# Nanobody changes against a Nitrosotalea FxLYD domain-containing protein

Target, possibly one domain of the full protein: MPTFSFSNMTCTEGVGNVLLTGQFNNNDTFYSVIFLKMLIQDKNGNDLATGYGNISDIKPHESKIFHAITRFSGSFSSCTVQVDNVIPK

Starting nanobody (VHH): QVQLQESGGGLVQAGGSLRLSCAASGIISGVEQMAWYRQTPGKQRERIAIIASNGATAYVDSVKGRFTISRDDAKNTMYLQMNSLIPEDTAVYYCNLQGSAGGLLGFFWGRGTQVTVSS

Backbone model:
Amino acid sequence: MPTFSFSNMTCTEGVGNVLLTGQFNNNDTFYSVIFLKMLIQDKNGNDLATGYGNISDIKPHESKIFHAITRFSGSFSSCTVQVDNVIPK
Amino acid sequence: QVQLQESGGGLVQAGGSLRLSCAASGIISGVEQMAWYRQTPGKQRERIAIIASNGATAYVDSVKGRFTISRDDAKNTMYLQMNSLIPEDTAVYYCNLQGSAGGLLGFFWGRGTQVTVSS
Repeated sequence: MPTFSFSNMTCTEGVGNVLLTGQFNNNDTFYSVIFLKMLIQDKNGNDLATGYGNISDIKPHESKIFHAITRFSGSFSSCTVQVDNVIPK
Repeated sequence: QVQLQESGGGLVQAGGSLRLSCAASGIISGVEQMAWYRQTPGKQRERIAIIASNGATAYVDSVKGRFTISRDDAKNTMYLQMNSLIPEDTAVYYCNLQGSAGGLLGFFWGRGTQVTVSS
């Protein structure tokens, strides 16, 4: 079972931004905050833009809805997220 | 709309201190996080400090132990206390807010404030 996992992820284009919404699943200890880094990439995997999000006060075996957002306009192929930093409780 | 205004920048000698402020105005329905960035000419804007809605903080290694981010929710103001400044801290400092304004998620930038650290 992975320490952290993401599910139900959706990227939505707005005016001058991209919003990533999803579910974060914590299979580890209690964290005060999980800082997230969002990436917008082209078809070759090159970074086009970086965004950020966070999840606060997440207990062992808890899942929470999260948001990440970046300023971006133009064409992209993928919209992904990774854990950037964690602060234990 | 939401507007962010930085203040407190200026010229300071190495070893000195500055406190930056970022005042947020406009209708803010929720703040998910706020952050300080800095940028030197020819480099990408770097996030140096972040504060989550629950008050938890994180810093890049180059400022950890010297800089402190904080919030005053009653004043809608974020601060960056910068101690033990070195010439490498010379940059334009930007505040950033990620949250909801007028029912829409977004993030907002200030116009920046110059910090110059002389030897």

The site lay mostly on the target's strands, where Leu19, Val33, Phe35, Tyr52 and Ile69 mixed with the polar Asn54 and His67 and the charged Arg71 and Asp84. Target Asp57 sat in a loop. All structures and binding changes here were computed, not measured.

Numbering runs sequentially along each chain and follows no antibody scheme. Each mutant was made from, and compared with, the best binder so far, called the template.

## The CDR loops

The starting nanobody could not be placed reliably on the target, so its residues had no assignable contacts. The first mutant changed asparagine 54 to arginine in CDR2 and glycine 106 to arginine in CDR3. Carrying both, the binder formed a weaker predicted interaction than the template. Its placement stayed uncertain, and neither new positive charge could be singled out.

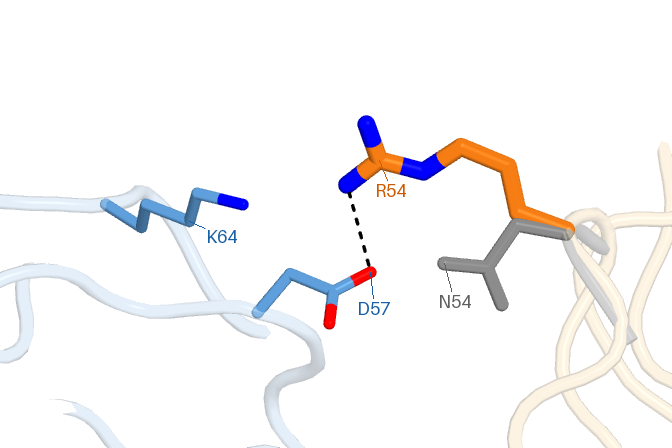
Asparagine 54 to arginine near target Asp57 and Lys64, with the old binder overlaid on the new pose, the old side chain gray, the new one orange and target residues blue. Each close-up shows one of several predicted models, with close polar atoms joined by dashes; some don't hold up in repeat predictions, and the text doesn't count them.

Glutamine 33 to asparagine shortened a CDR1 side chain by one carbon. This variant was predicted to bind worse. No dependable complex emerged to explain why.

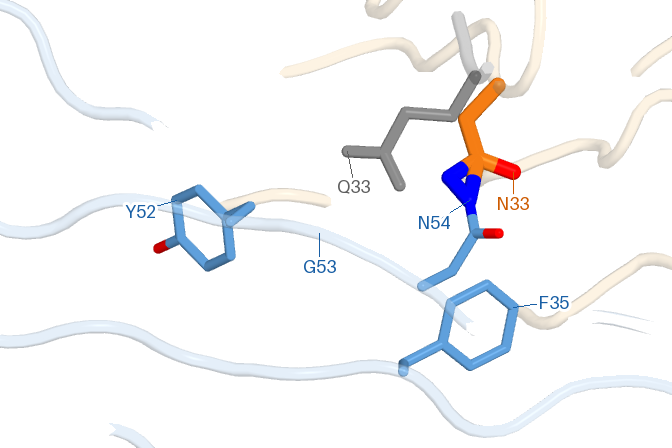
Glutamine 33 to asparagine, with target Phe35, Tyr52, Gly53 and Asn54.

Asparagine 54 to alanine and threonine 57 to proline removed two polar CDR2 side chains and restricted the backbone. Predicted binding weakened relative to the template, and the binder's position remained unresolved.

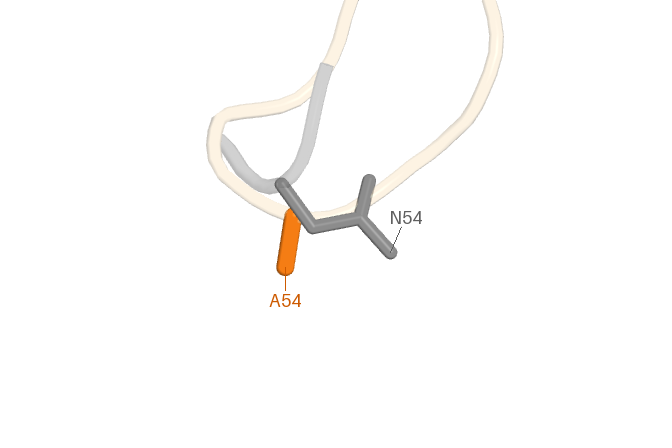
Asparagine 54 to alanine in overlay, with no target residue near enough to draw.

Asparagine 54 to serine came with glycine 106 to valine, which put a branched side chain at a flexible position. The pair likely made a looser binder, again without a trustworthy placement.

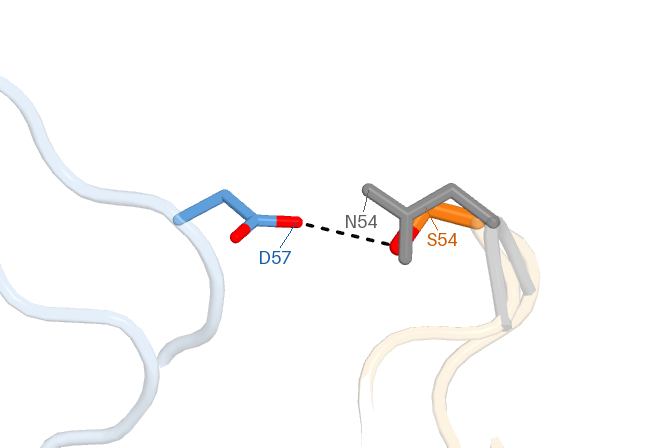
Asparagine 54 to serine in overlay, with target Asp57.

Asparagine 54 to aspartate kept the shape but exchanged the amide for a negative charge. The modelled interaction was weaker than the template's. There were no reliable contacts to interpret.

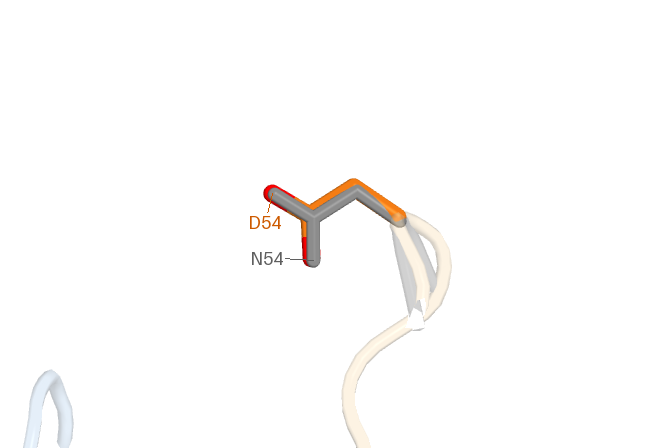
Asparagine 54 to aspartate in overlay, with no target residue within drawing range.

Asparagine 54 to threonine was paired with glycine 106 to arginine. The variant was predicted to bind worse, and its orientation on the target was unclear.

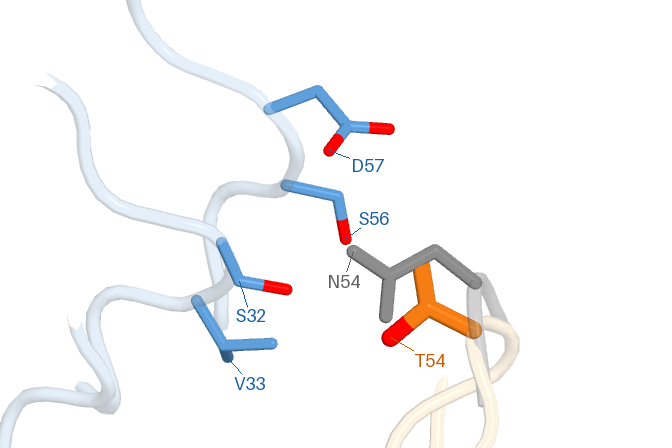
Asparagine 54 to threonine, with target Ser32, Val33, Ser56 and Asp57.

Asparagine 54 to arginine was then tried alone. Computed binding weakened, still without a settled complex, so this change was unfavorable even without binder Arg106.

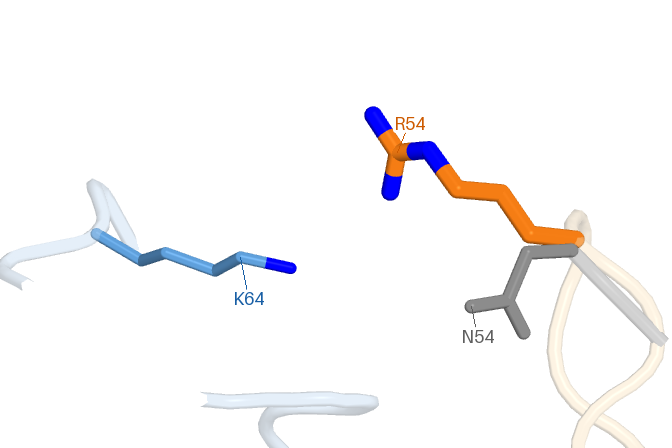
Asparagine 54 to arginine in overlay, with target Lys64.

## Around target Leu19, His67 and Ile69

Leucine 105 to phenylalanine put an aromatic ring in CDR3, where the leucine's contacts were unknown. The change was predicted to make a tighter binder. The nanobody now took a definite position, with its Phe105 against target Leu19, His67 and Ile69. A broad, flat ring probably covered this largely nonpolar patch better than a branched chain. This mutant became the template.

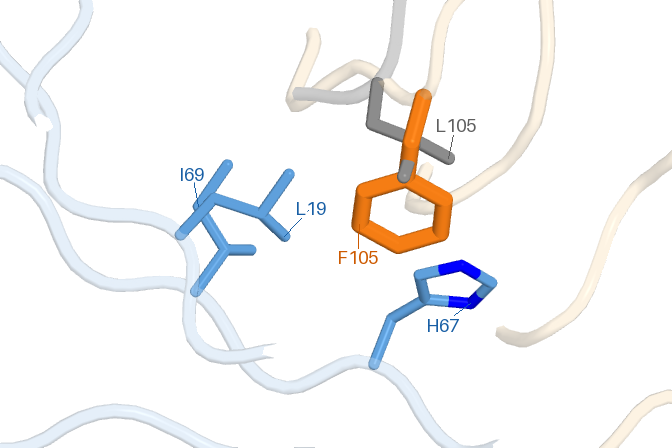
Leucine 105 to phenylalanine, with target Leu19, His67 and Ile69.

## Loop contacts across the target's strands

Asparagine 54 to histidine replaced a binder residue whose role was now visible. It hydrogen-bonded to target Ser32, including its backbone, and to target Asp57, and rested against target Ser56 and Asp57. With histidine, the predicted interaction was far weaker than the template's, and the defined placement was lost. A compact amide that both donates and accepts hydrogen bonds may have suited this polar spot in a way that neither histidine nor the earlier replacements could.

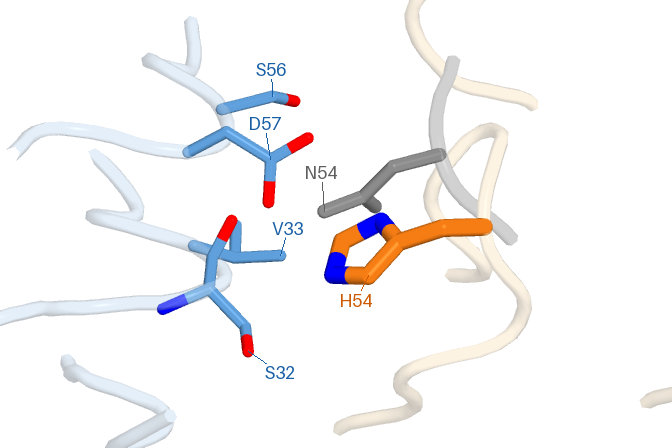
Asparagine 54 to histidine, with target Ser32, Val33, Ser56 and Asp57.

Glutamine 33 to tyrosine was combined with alanine 56 to isoleucine in CDR2. The glutamine had hydrogen-bonded to target Asn54, and the alanine had sat against target Val33. The variant was predicted to bind far worse and could no longer be positioned reliably. Either larger side chain could have crowded the interface.

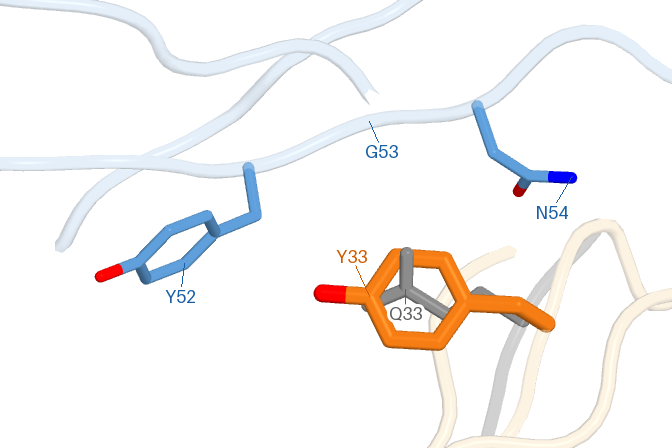
Glutamine 33 to tyrosine, with target Tyr52, Gly53 and Asn54.

Phenylalanine 105 to proline removed the ring lying on target Leu19, His67 and Ile69. Predicted binding weakened, and the placement became uncertain. Proline, like the original leucine, presumably could not supply the same packing surface, and it may also have bent the loop.

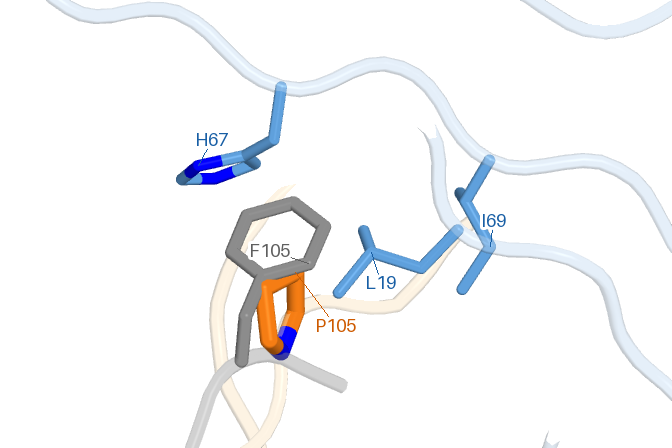
Phenylalanine 105 to proline, with target Leu19, His67 and Ile69.

## The margins near target Phe35 and Ile69

Threonine 57 to alanine came with glycine 106 to phenylalanine. The threonine had only grazed target Phe35 and Ile87, and the glycine had made no consistent contact. Together the changes were predicted to make a far tighter binder, and both entered the template.

Binder Ala57 grazed the same two residues, and binder Phe106 just reached target Ile69. The larger differences lay elsewhere. Binder Gln33 gained hydrogen bonds to the backbone of target Tyr52 and Asn54 and settled against target Gly53. Meanwhile, binder Glu32 stopped packing against target His67, as did binder Asn54 against target Ser56 and Asp57. The pair may have reseated the loops, though the contribution of each change could not be separated.

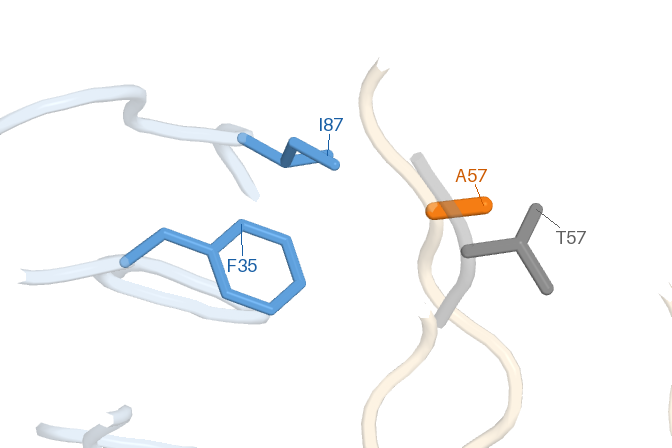
Threonine 57 to alanine, with target Phe35 and Ile87.

Phenylalanine 106 to methionine exchanged the ring that brushed target Ile69 for a flexible chain. Carrying it, the binder formed a far weaker modelled interaction than the template. The methionine found no lasting partner on the target. Binder Phe105 picked up contact with target Ile69, but binder Gln33 lost both bonds to the target backbone, and binder Ala58 left target Asn85. The ring at 106 therefore seemed to matter indirectly, perhaps by supporting the loop's shape.

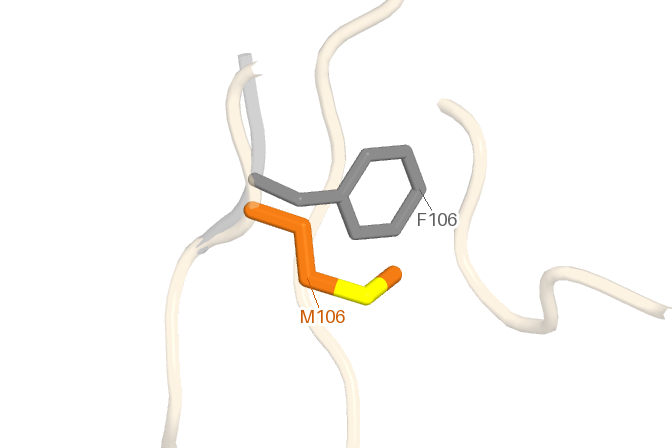
Phenylalanine 106 to methionine, with no target residue close enough to show.

Alanine 57 to tyrosine enlarged the side chain at the edge of target Phe35 and Ile87. The variant was predicted to bind far worse. The tyrosine still only skimmed those residues, while the binder again lost Gln33's bonds to the target backbone and Ala58's contact with target Asn85. The added bulk probably disturbed the seating without adding useful packing.

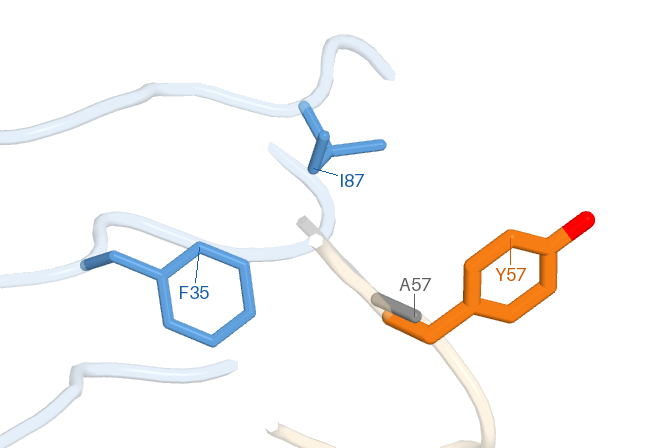
Alanine 57 to tyrosine, with target Phe35 and Ile87.

## Along target Tyr52, Asn54 and His67

Glutamine 98 to aspartate changed a CDR3 residue that hydrogen-bonded to the backbone of target Tyr52. Computed binding weakened greatly relative to the template. The aspartate bonded to target His67 instead. Binder Glu32 and Gln33 each lost a hydrogen bond to target Asn54, and binder Phe107 came away from target Thr70. A shorter carboxylate, unable to donate a hydrogen bond, apparently could not stand in for the amide along this strand.

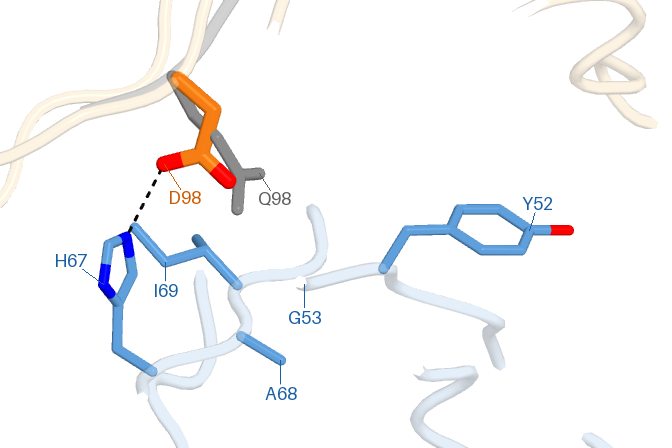
Glutamine 98 to aspartate, with target Tyr52, Gly53, His67, Ala68 and Ile69.

Glutamate 32 to aspartate shortened a CDR1 residue that hydrogen-bonded to target His67 and, through its own backbone, to target Asn54. The change was predicted to make a tighter binder and was carried forward. The aspartate kept the backbone bond but lost the one to target His67, so the contacts did not explain the gain.

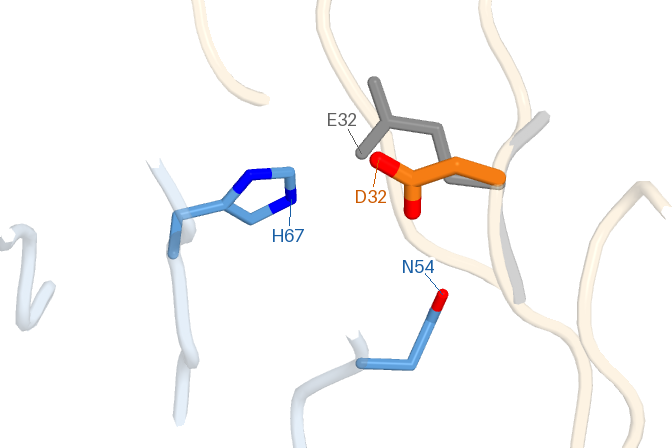
Glutamate 32 to aspartate, with target Asn54 and His67.

Aspartate 32 to arginine was combined with phenylalanine 105 to tyrosine. The aspartate had made the backbone bond to target Asn54, and the ring had lain on target Leu19, Thr21 and His67. With both changes, the predicted interaction was far weaker than the template's, and no reliable placement remained. The charge reversal, a hydroxyl pushed into a largely nonpolar patch, or both could have been responsible.

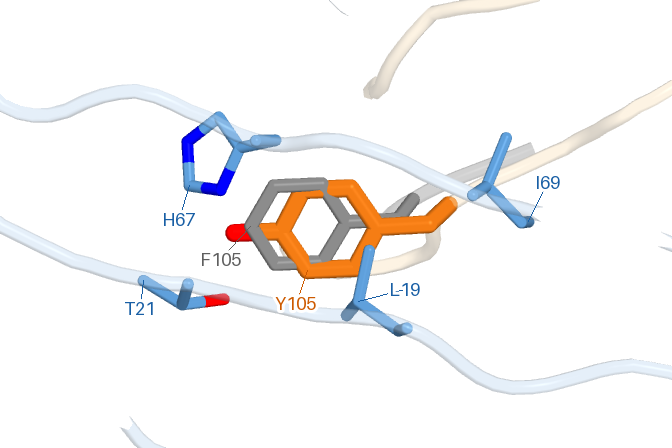
Phenylalanine 105 to tyrosine, with target Leu19, Thr21, His67 and Ile69.

## The whole interface

The best design carried glutamate 32 to aspartate, threonine 57 to alanine, leucine 105 to phenylalanine and glycine 106 to phenylalanine. It was predicted to bind far better than the start, and its interface was modelled with confidence.

Final nanobody: QVQLQESGGGLVQAGGSLRLSCAASGIISGVDQMAWYRQTPGKQRERIAIIASNGAAAYVDSVKGRFTISRDDAKNTMYLQMNSLIPEDTAVYYCNLQGSAGGLFFFFWGRGTQVTVSS

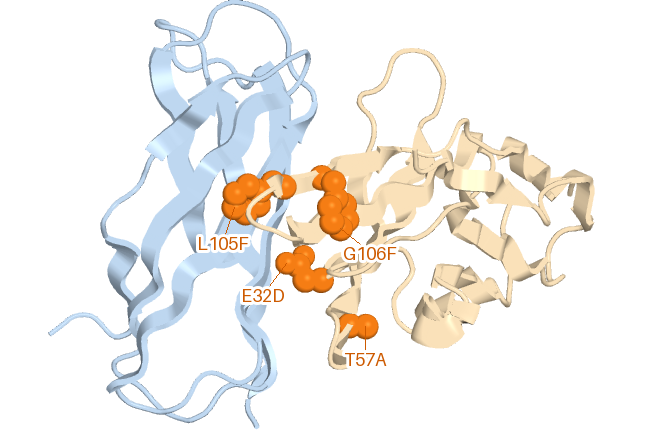
The final complex, with the target pale blue, the binder pale orange and side chains that differ from the start as orange spheres.

The predictions favored a binder that met the target's exposed backbone with amides: Gln33 and Gln98 along target residues 52 to 54, and binder Asn54 at target Ser32 and Asp57. They also favored phenylalanine at binder position 105, over target Leu19, Thr21 and His67. At positions with little side-chain contact, they preferred phenylalanine at 106, a small alanine at 57 and aspartate over glutamate at 32.

Unchanged binder residues completed the modelled interface, though none of the following was tested alone. Tyr37, Arg47 and Ile50 surrounded target Tyr52, and Arg47 also formed a salt bridge with target Asp84. Binder Ile50, Ala52 and Ala58 covered target Phe35, and binder Ala56 met target Val33. Binder Phe107 and Trp109 lay against target Arg71, which also had the like charge of binder Arg45 nearby.

The predictions argued against replacing the amides at binder positions 33, 54 and 98, even with close relatives, against a bulky ring at 57, and against giving up the phenylalanine at either 105 or 106.